The target is a DUF177 domain-containing protein from Helicobacter.

Target sequence: MRIEFRKITEKPKQIHLIYDNKQSEIMLENEYIELQGEIMRQDSKLVIFRGSIKGNLELICSLSGNEFDAKIDESLVLYFSDGIWESQSQSKAINSLDVIEFFDGFIDFDFVLTSELESIRLDYNIKE

Starting nanobody, numbered sequentially along the chain: QVQLQESGGGLVQAGGSLRLSCAASGYTIRGRAVGWYRQAPGKEREFVAAILVGDNIAYADSVKGRFTISRDNAKNTVYLQMNSLKPEDTAVYYCAASDEDNNVLDYWGQGTQVTVSS

All structures and binding effects here are computed, and would need experiments to confirm them.

## Trial 1: L52H/L105S

The starting nanobody is our first working design. Its L52, in CDR2, rests against target H16 and I18, while L105, in CDR3, lies against target Q14 and pairs with it backbone to backbone. Would the L52H/L105S variant be expected to bind less well?

Yes, far less well. It cannot be placed reliably on the target, so its contacts are unknown. Replacing hydrophobic side chains with polar ones may spoil the packing, but either mutation could be responsible.

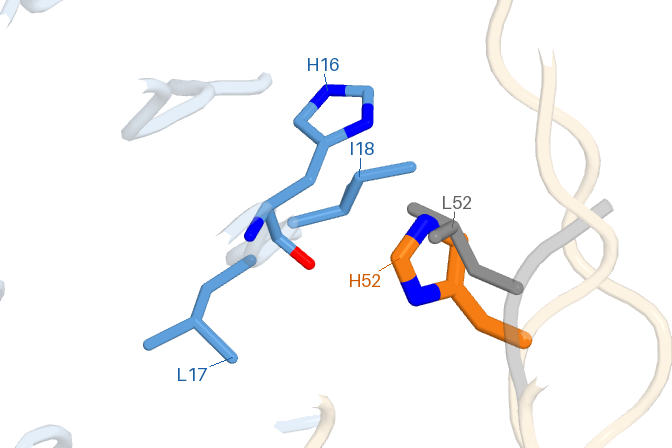
L52H beside target H16, L17 and I18, with the old side chain in gray, the new one in orange and target residues in blue. These views use one predicted model apiece and draw its polar contacts as dashes; only those that persist from model to model count as bonds in the text.

## Trial 2: N103Y/D106A

In CDR3, binder N103 touches target H16 and L17 and hydrogen-bonds to the H16 backbone. Binder D106 forms a salt bridge with target K13. Does N103Y/D106A favor predicted binding or disfavor it?

It disfavors it, and no dependable bound structure emerges. Alanine cannot keep the salt bridge, a plausible cost, though the bulky tyrosine may also contribute.

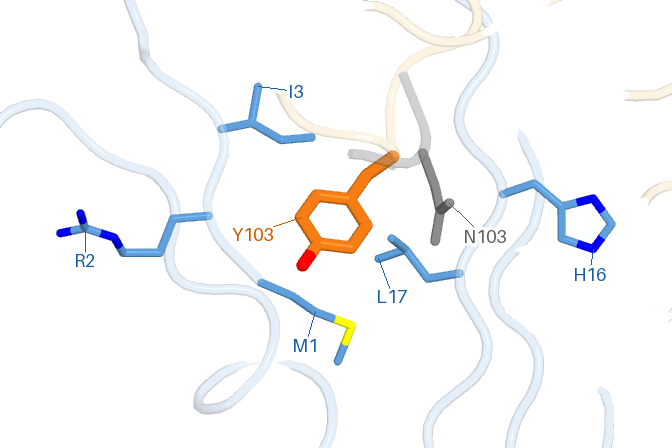
N103Y with target M1, R2, I3, H16 and L17.

## Trial 3: D106Y

Here the binder aspartate that pairs with target K13 changes alone. Does D106Y weaken or strengthen modelled binding?

It weakens it greatly, leaving the nanobody's placement uncertain. The likely reason is the loss of a negative charge beside the lysine, perhaps compounded by the difficulty of fitting a large ring.

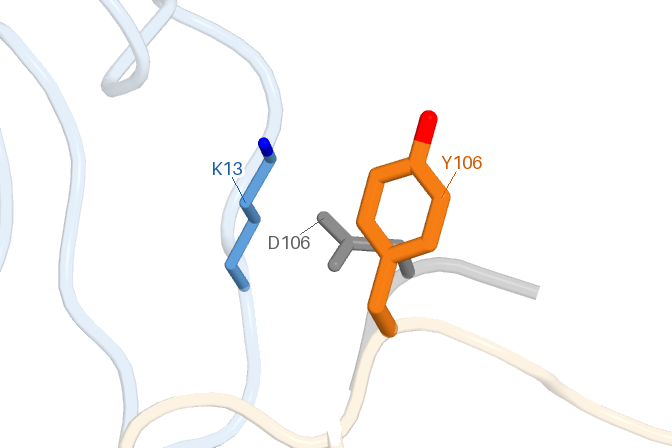
D106Y beside target K13.

## Trial 4: N56R/L105F

Binder N56, in CDR2, only grazes target I18 and Q23, while binder L105 has its packing and backbone hydrogen bond with target Q14. Does the N56R/L105F variant lose or gain predicted affinity?

It gains, and becomes the working design. R56 lies along target I18 and forms a salt bridge with D20, although it also approaches the positive K22. F105 keeps the leucine's interactions with target Q14, and binder N103 loses contact with target L17. Arginine's reach and charge may help, as may phenylalanine's broader surface, but this trial cannot separate them.

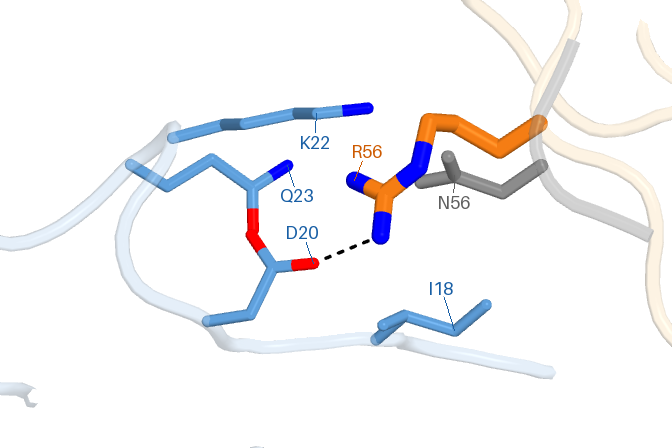
N56R among target I18, D20, K22 and Q23.

## Trial 5: D106T

The working design now carries N56R/L105F, and its D106 still pairs with target K13. Does D106T bring about stronger computed binding?

No, binding is predicted to weaken. T106 makes only glancing contact with target K13, while binder R56 gains a hydrogen bond to target Q23. Since even a small, neutral replacement does worse, the aspartate's charge probably matters.

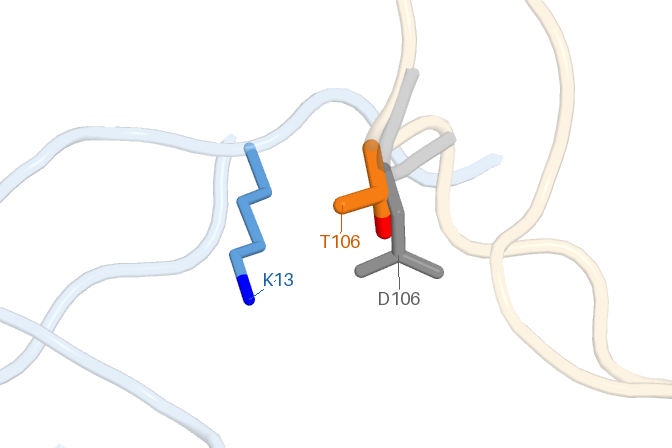
D106T next to target K13.

## Trial 6: A58S

Binder A58, in CDR2, brushes target H16, I18 and E34. Would the A58S variant be predicted to bind less well than the working design?

No, about as well, and A58 stays. The serine hydrogen-bonds to target H16 and E34, and binder R56 is no longer close to target K22. These apparent gains bring no clear benefit, possibly because the new hydrogen bonds merely replace ones made with water.

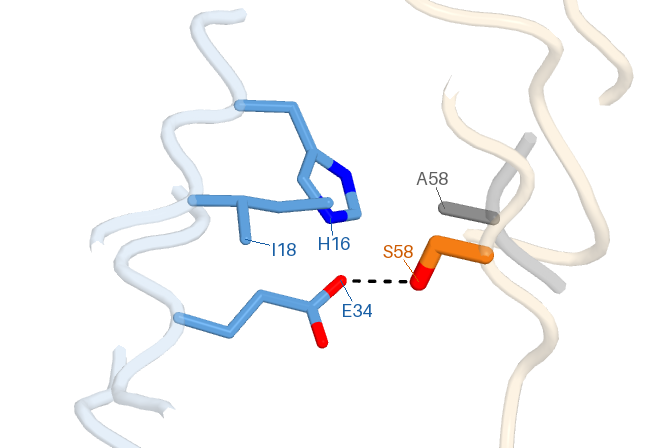
A58S with target H16, I18 and E34.

## Trial 7: D101V/V104R

In CDR3, binder D101 has no lasting contact with the target, whereas V104 nestles among target I3, K13 and I15. Is D101V/V104R expected to favor binding or disfavor it?

It strongly disfavors it, and the bound arrangement is unresolved. A long, positive arginine seems ill suited to a spot lined by isoleucines and a lysine, although an effect of D101V on the loop cannot be excluded.

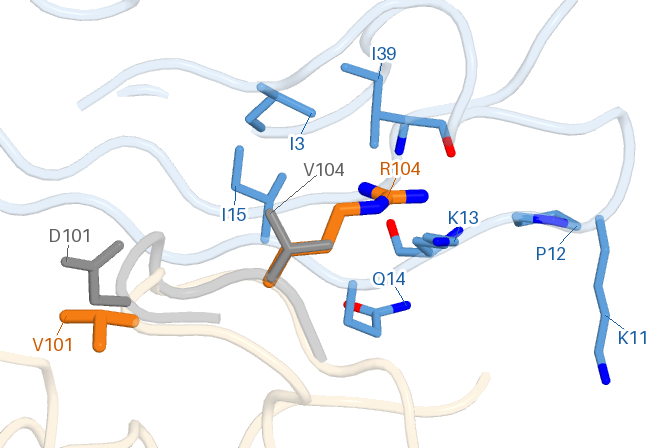
D101V/V104R laid onto the earlier design's pose, with target residues including I3, K13, I15 and I39.

## Trial 8: L52Y

Binder L52 sits against target H16 and I18. Does L52Y weaken or strengthen predicted binding?

It weakens it sharply. There is no trustworthy structure from which to read new contacts, but tyrosine may be too large or too polar for the space that leucine fills.

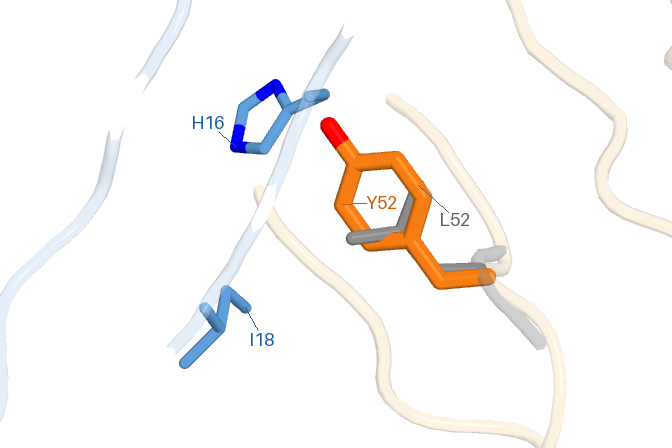
L52Y laid onto the earlier design's pose, beside target H16 and I18.

## Trial 9: N102D

Binder N102, in CDR3, touches target M1. Does the N102D variant lose or gain computed affinity relative to the working design?

It gains, and the mutation is carried forward. D102 rests against target K7 and forms a salt bridge with it. That lysine also gains contact with binder V104 and a salt bridge with D106, while losing its bridge to E100. Binder N103 gives up a hydrogen bond to the target H16 backbone. Aspartate is nearly the same size as asparagine, so the benefit probably comes from its charge drawing target K7 into this part of the loop.

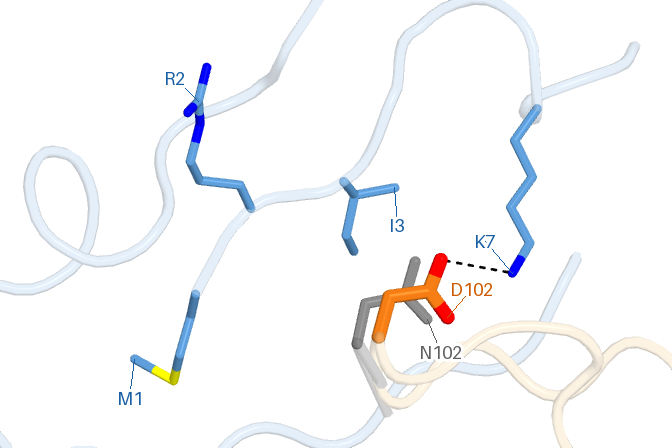
N102D with target M1, R2, I3 and K7.

## Trial 10: R56S/V104Y

The working design now carries N56R/N102D/L105F. Its R56 touches target I18 and pairs with D20 near K22, and its V104 is surrounded by target I3, K7, K13 and I15. Does R56S/V104Y lead to stronger modelled binding?

No, it comes out far weaker, with no reliable placement. Serine cannot form the salt bridge, and tyrosine may overfill the valine's site. Either or both could explain the loss.

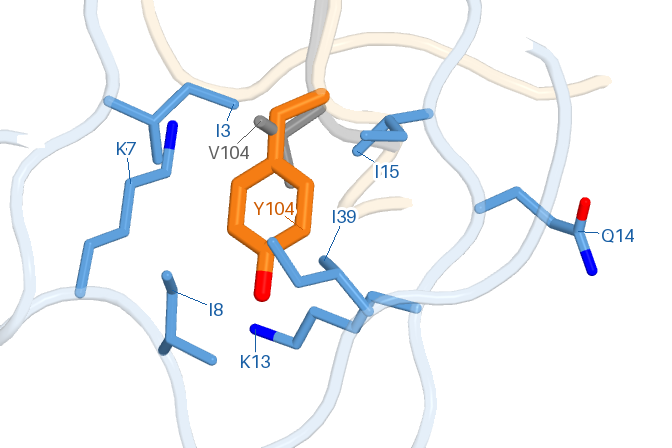
V104Y among target residues including I3, K7, K13 and I15.

## Trial 11: F105H

Binder F105 leans on target Q14, and their backbones are hydrogen-bonded. Would the F105H variant be expected to bind less well?

Yes, much less well, and its contacts cannot be established. Histidine has the same backbone groups and also carries a ring, which suggests that the side chain's hydrophobic character matters here.

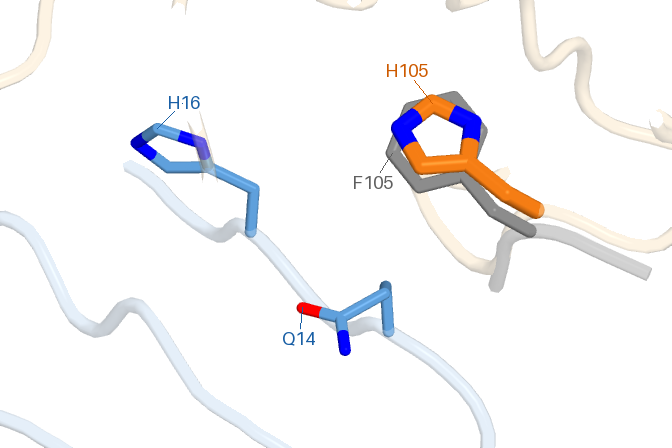
F105H beside target Q14 and H16.

## Trial 12: R56I

Binder R56 combines contact with target I18 and a salt bridge to D20, with the like-charged K22 nearby. Does R56I favor computed binding or disfavor it?

It disfavors it. Isoleucine still meets target I18, but the salt bridge is gone. Binder D61 also ceases to sit near the like-charged target D73, which does not rescue the variant. Arginine's value therefore seems to lie partly in reaching target D20.

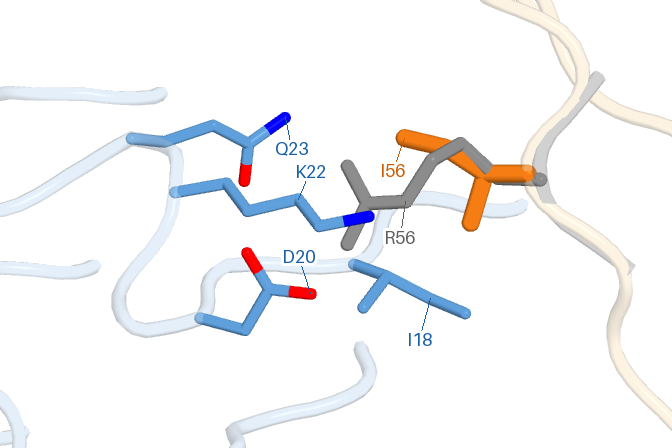
R56I with target I18, D20, K22 and Q23.

## Trial 13: D102A

Binder D102 holds target K7 through close contact and a salt bridge. Is D102A predicted to weaken or strengthen binding?

It weakens it greatly. A102 has no persistent target contact, and target K7 also loses its contact with binder V104 and its bridge to D106. Binder A58 slips away from target H16 as well. The aspartate appears to position the lysine for neighboring residues, so the cost of removing it spreads.

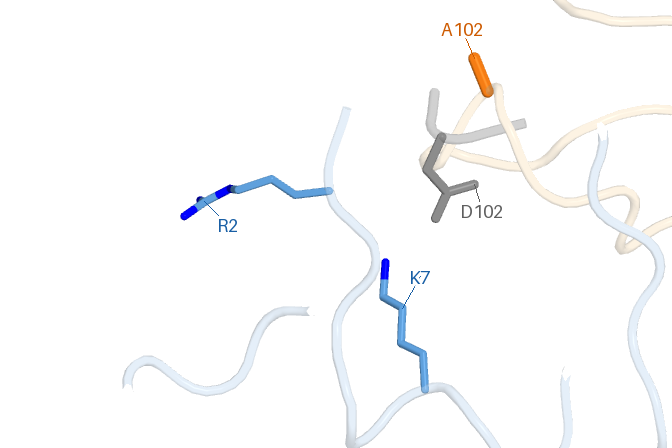
D102A with target R2 and K7.

## Trial 14: A58I/F105L

In the working design, A58 touches target H16, while F105 lies against target Q14 and bonds to its backbone. Does the A58I/F105L variant lose or gain predicted affinity?

It loses a great deal, and no convincing complex is found. Leucine at binder position 105 is compatible with the starting interface, so crowding by I58 is a reasonable suspicion, though neither mutation is tested alone.

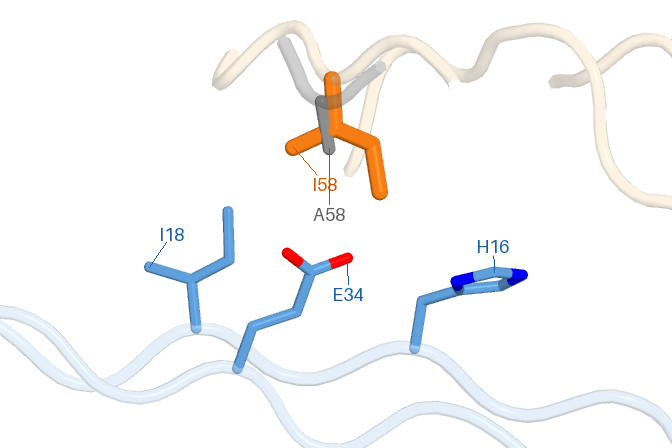
A58I beside target H16, I18 and E34.

## Trial 15: A58I/F105T

The same binder positions change again, A58 at target H16 and F105 at target Q14. Does A58I/F105T produce stronger modelled binding than the working design?

No, it is far weaker, and the binding geometry is again uncertain. Isoleucine may be too bulky, and the small, polar threonine would offer target Q14 less surface. Their shares of the loss are unknown.

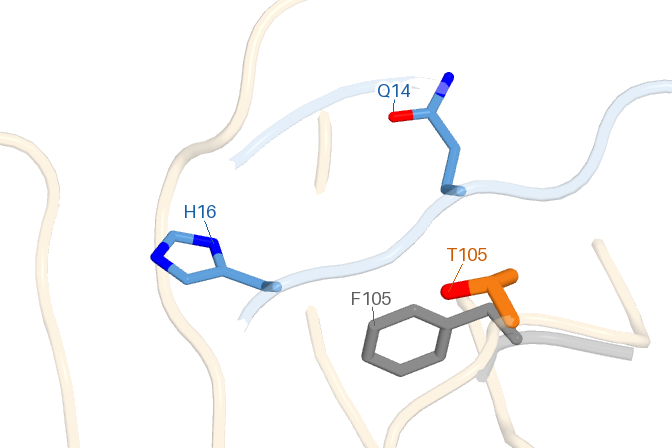
F105T with target Q14 and H16.

## Trial 16: D102P/D106E

Binder D102 pairs with target K7, and binder D106 with both K7 and K13. Would the D102P/D106E variant be predicted to bind less well?

Yes, far less well. E106 keeps the bridge to target K13 but not to K7, and P102 finds no stable partner. Binder V104 and A58 lose touch with target K7 and H16, respectively. The resemblance to D102A points toward the missing charge at position 102, although proline's rigidity and glutamate's length may add to the cost.

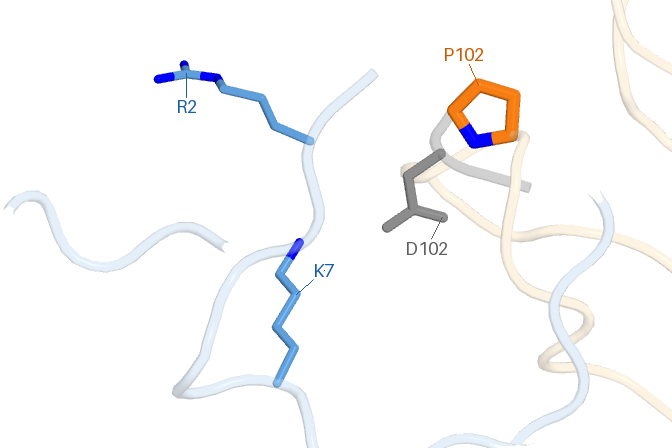
D102P with target R2 and K7.

## Trial 17: D102I

Binder D102, salt-bridged to target K7, is exchanged for a branched hydrophobic residue. Does D102I weaken or strengthen computed binding?

It weakens it severely. I102 only skims target R2 and I3. Target K7 again parts from binder V104 and D106, and target H16 from binder A58, although N103 regains a hydrogen bond to that histidine's backbone. Hydrophobic bulk seems no substitute for the charge.

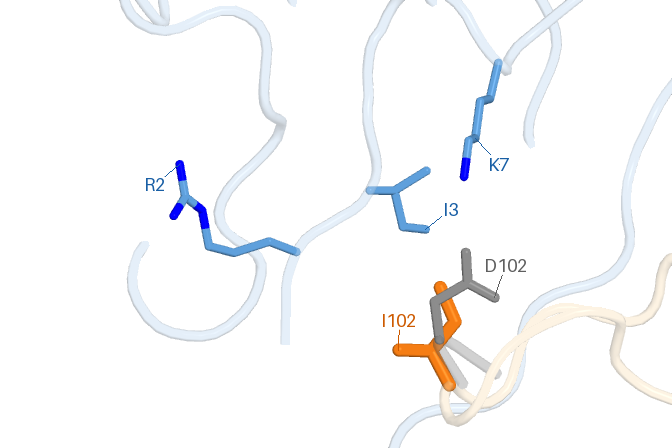
D102I with target R2, I3 and K7.

## Trial 18: N103Y/D106G

In the working design, N103 touches target L17, and D106 bridges target K7 and K13. Does N103Y/D106G favor predicted binding or disfavor it?

It disfavors it. Y103 spreads across target M1, R2, I3 and L17 and hydrogen-bonds to the backbones of R2 and H16. However, G106 makes no sustained contact, target K7 loses its bridge to binder D102 and its contact with V104, and binder A58 leaves target H16. The lost salt bridges may outweigh the added packing, but the tyrosine's own effect is not isolated.

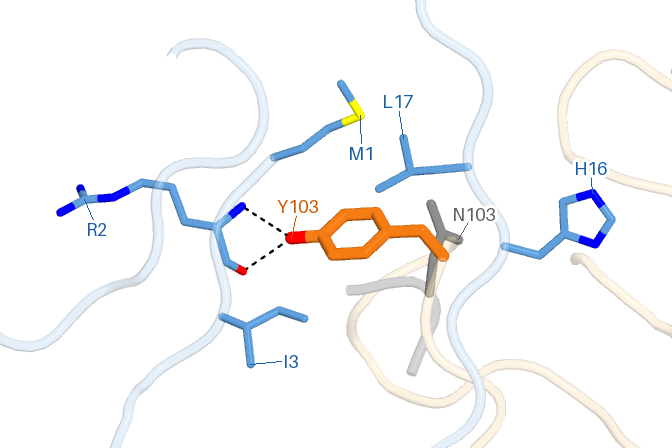
N103Y among target M1, R2, I3, H16 and L17.

## What the predictions favor

The best design overall is N56R/N102D/L105F. It is predicted to bind far better than the starting nanobody, with moderate confidence in its modelled interface.

Its sequence: QVQLQESGGGLVQAGGSLRLSCAASGYTIRGRAVGWYRQAPGKEREFVAAILVGDRIAYADSVKGRFTISRDNAKNTVYLQMNSLKPEDTAVYYCAASDEDDNVFDYWGQGTQVTVSS

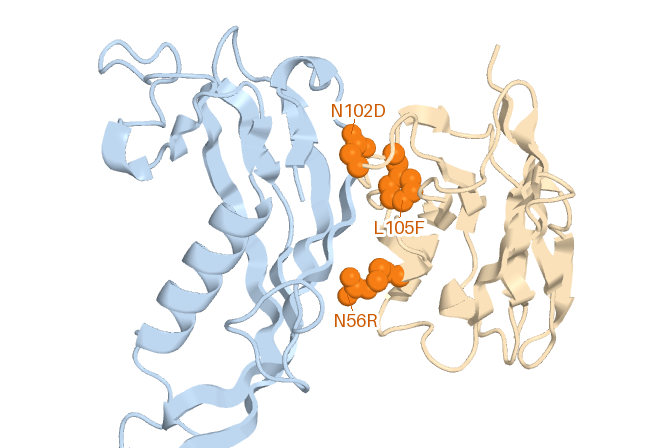
The whole final complex, with the target in pale blue, the binder in pale orange and the side chains of N56R/N102D/L105F as orange spheres.

The predictions favor a CDR3 that combines negative charge with hydrophobic packing. Aspartates at binder positions 102 and 106 engage target K7, and D106 also reaches K13. Between them, a compact valine at 104 fits against target I3 and I15, and a hydrophobic residue at 105, phenylalanine in the best design, covers target Q14 and pairs with its backbone. The binder's framework adds Y37 and W108 at target Q14, and F47 at target H16 and Q36, though these are never varied.

In CDR2, the predictions favor leucine at 52 against target H16 and I18, arginine at 56 to reach target D20, and a small residue, alanine or serine, at 58.

They argue against neutralizing binder position 102 or 106, removing the charge at 56, or placing tyrosine at 52 or histidine at 105. Larger residues at 58 and 104 also look risky, although that evidence comes only from paired mutations. Extra contacts alone do not ensure better predicted binding: the favored design keeps its salt bridges and fills the hydrophobic sites without crowding them.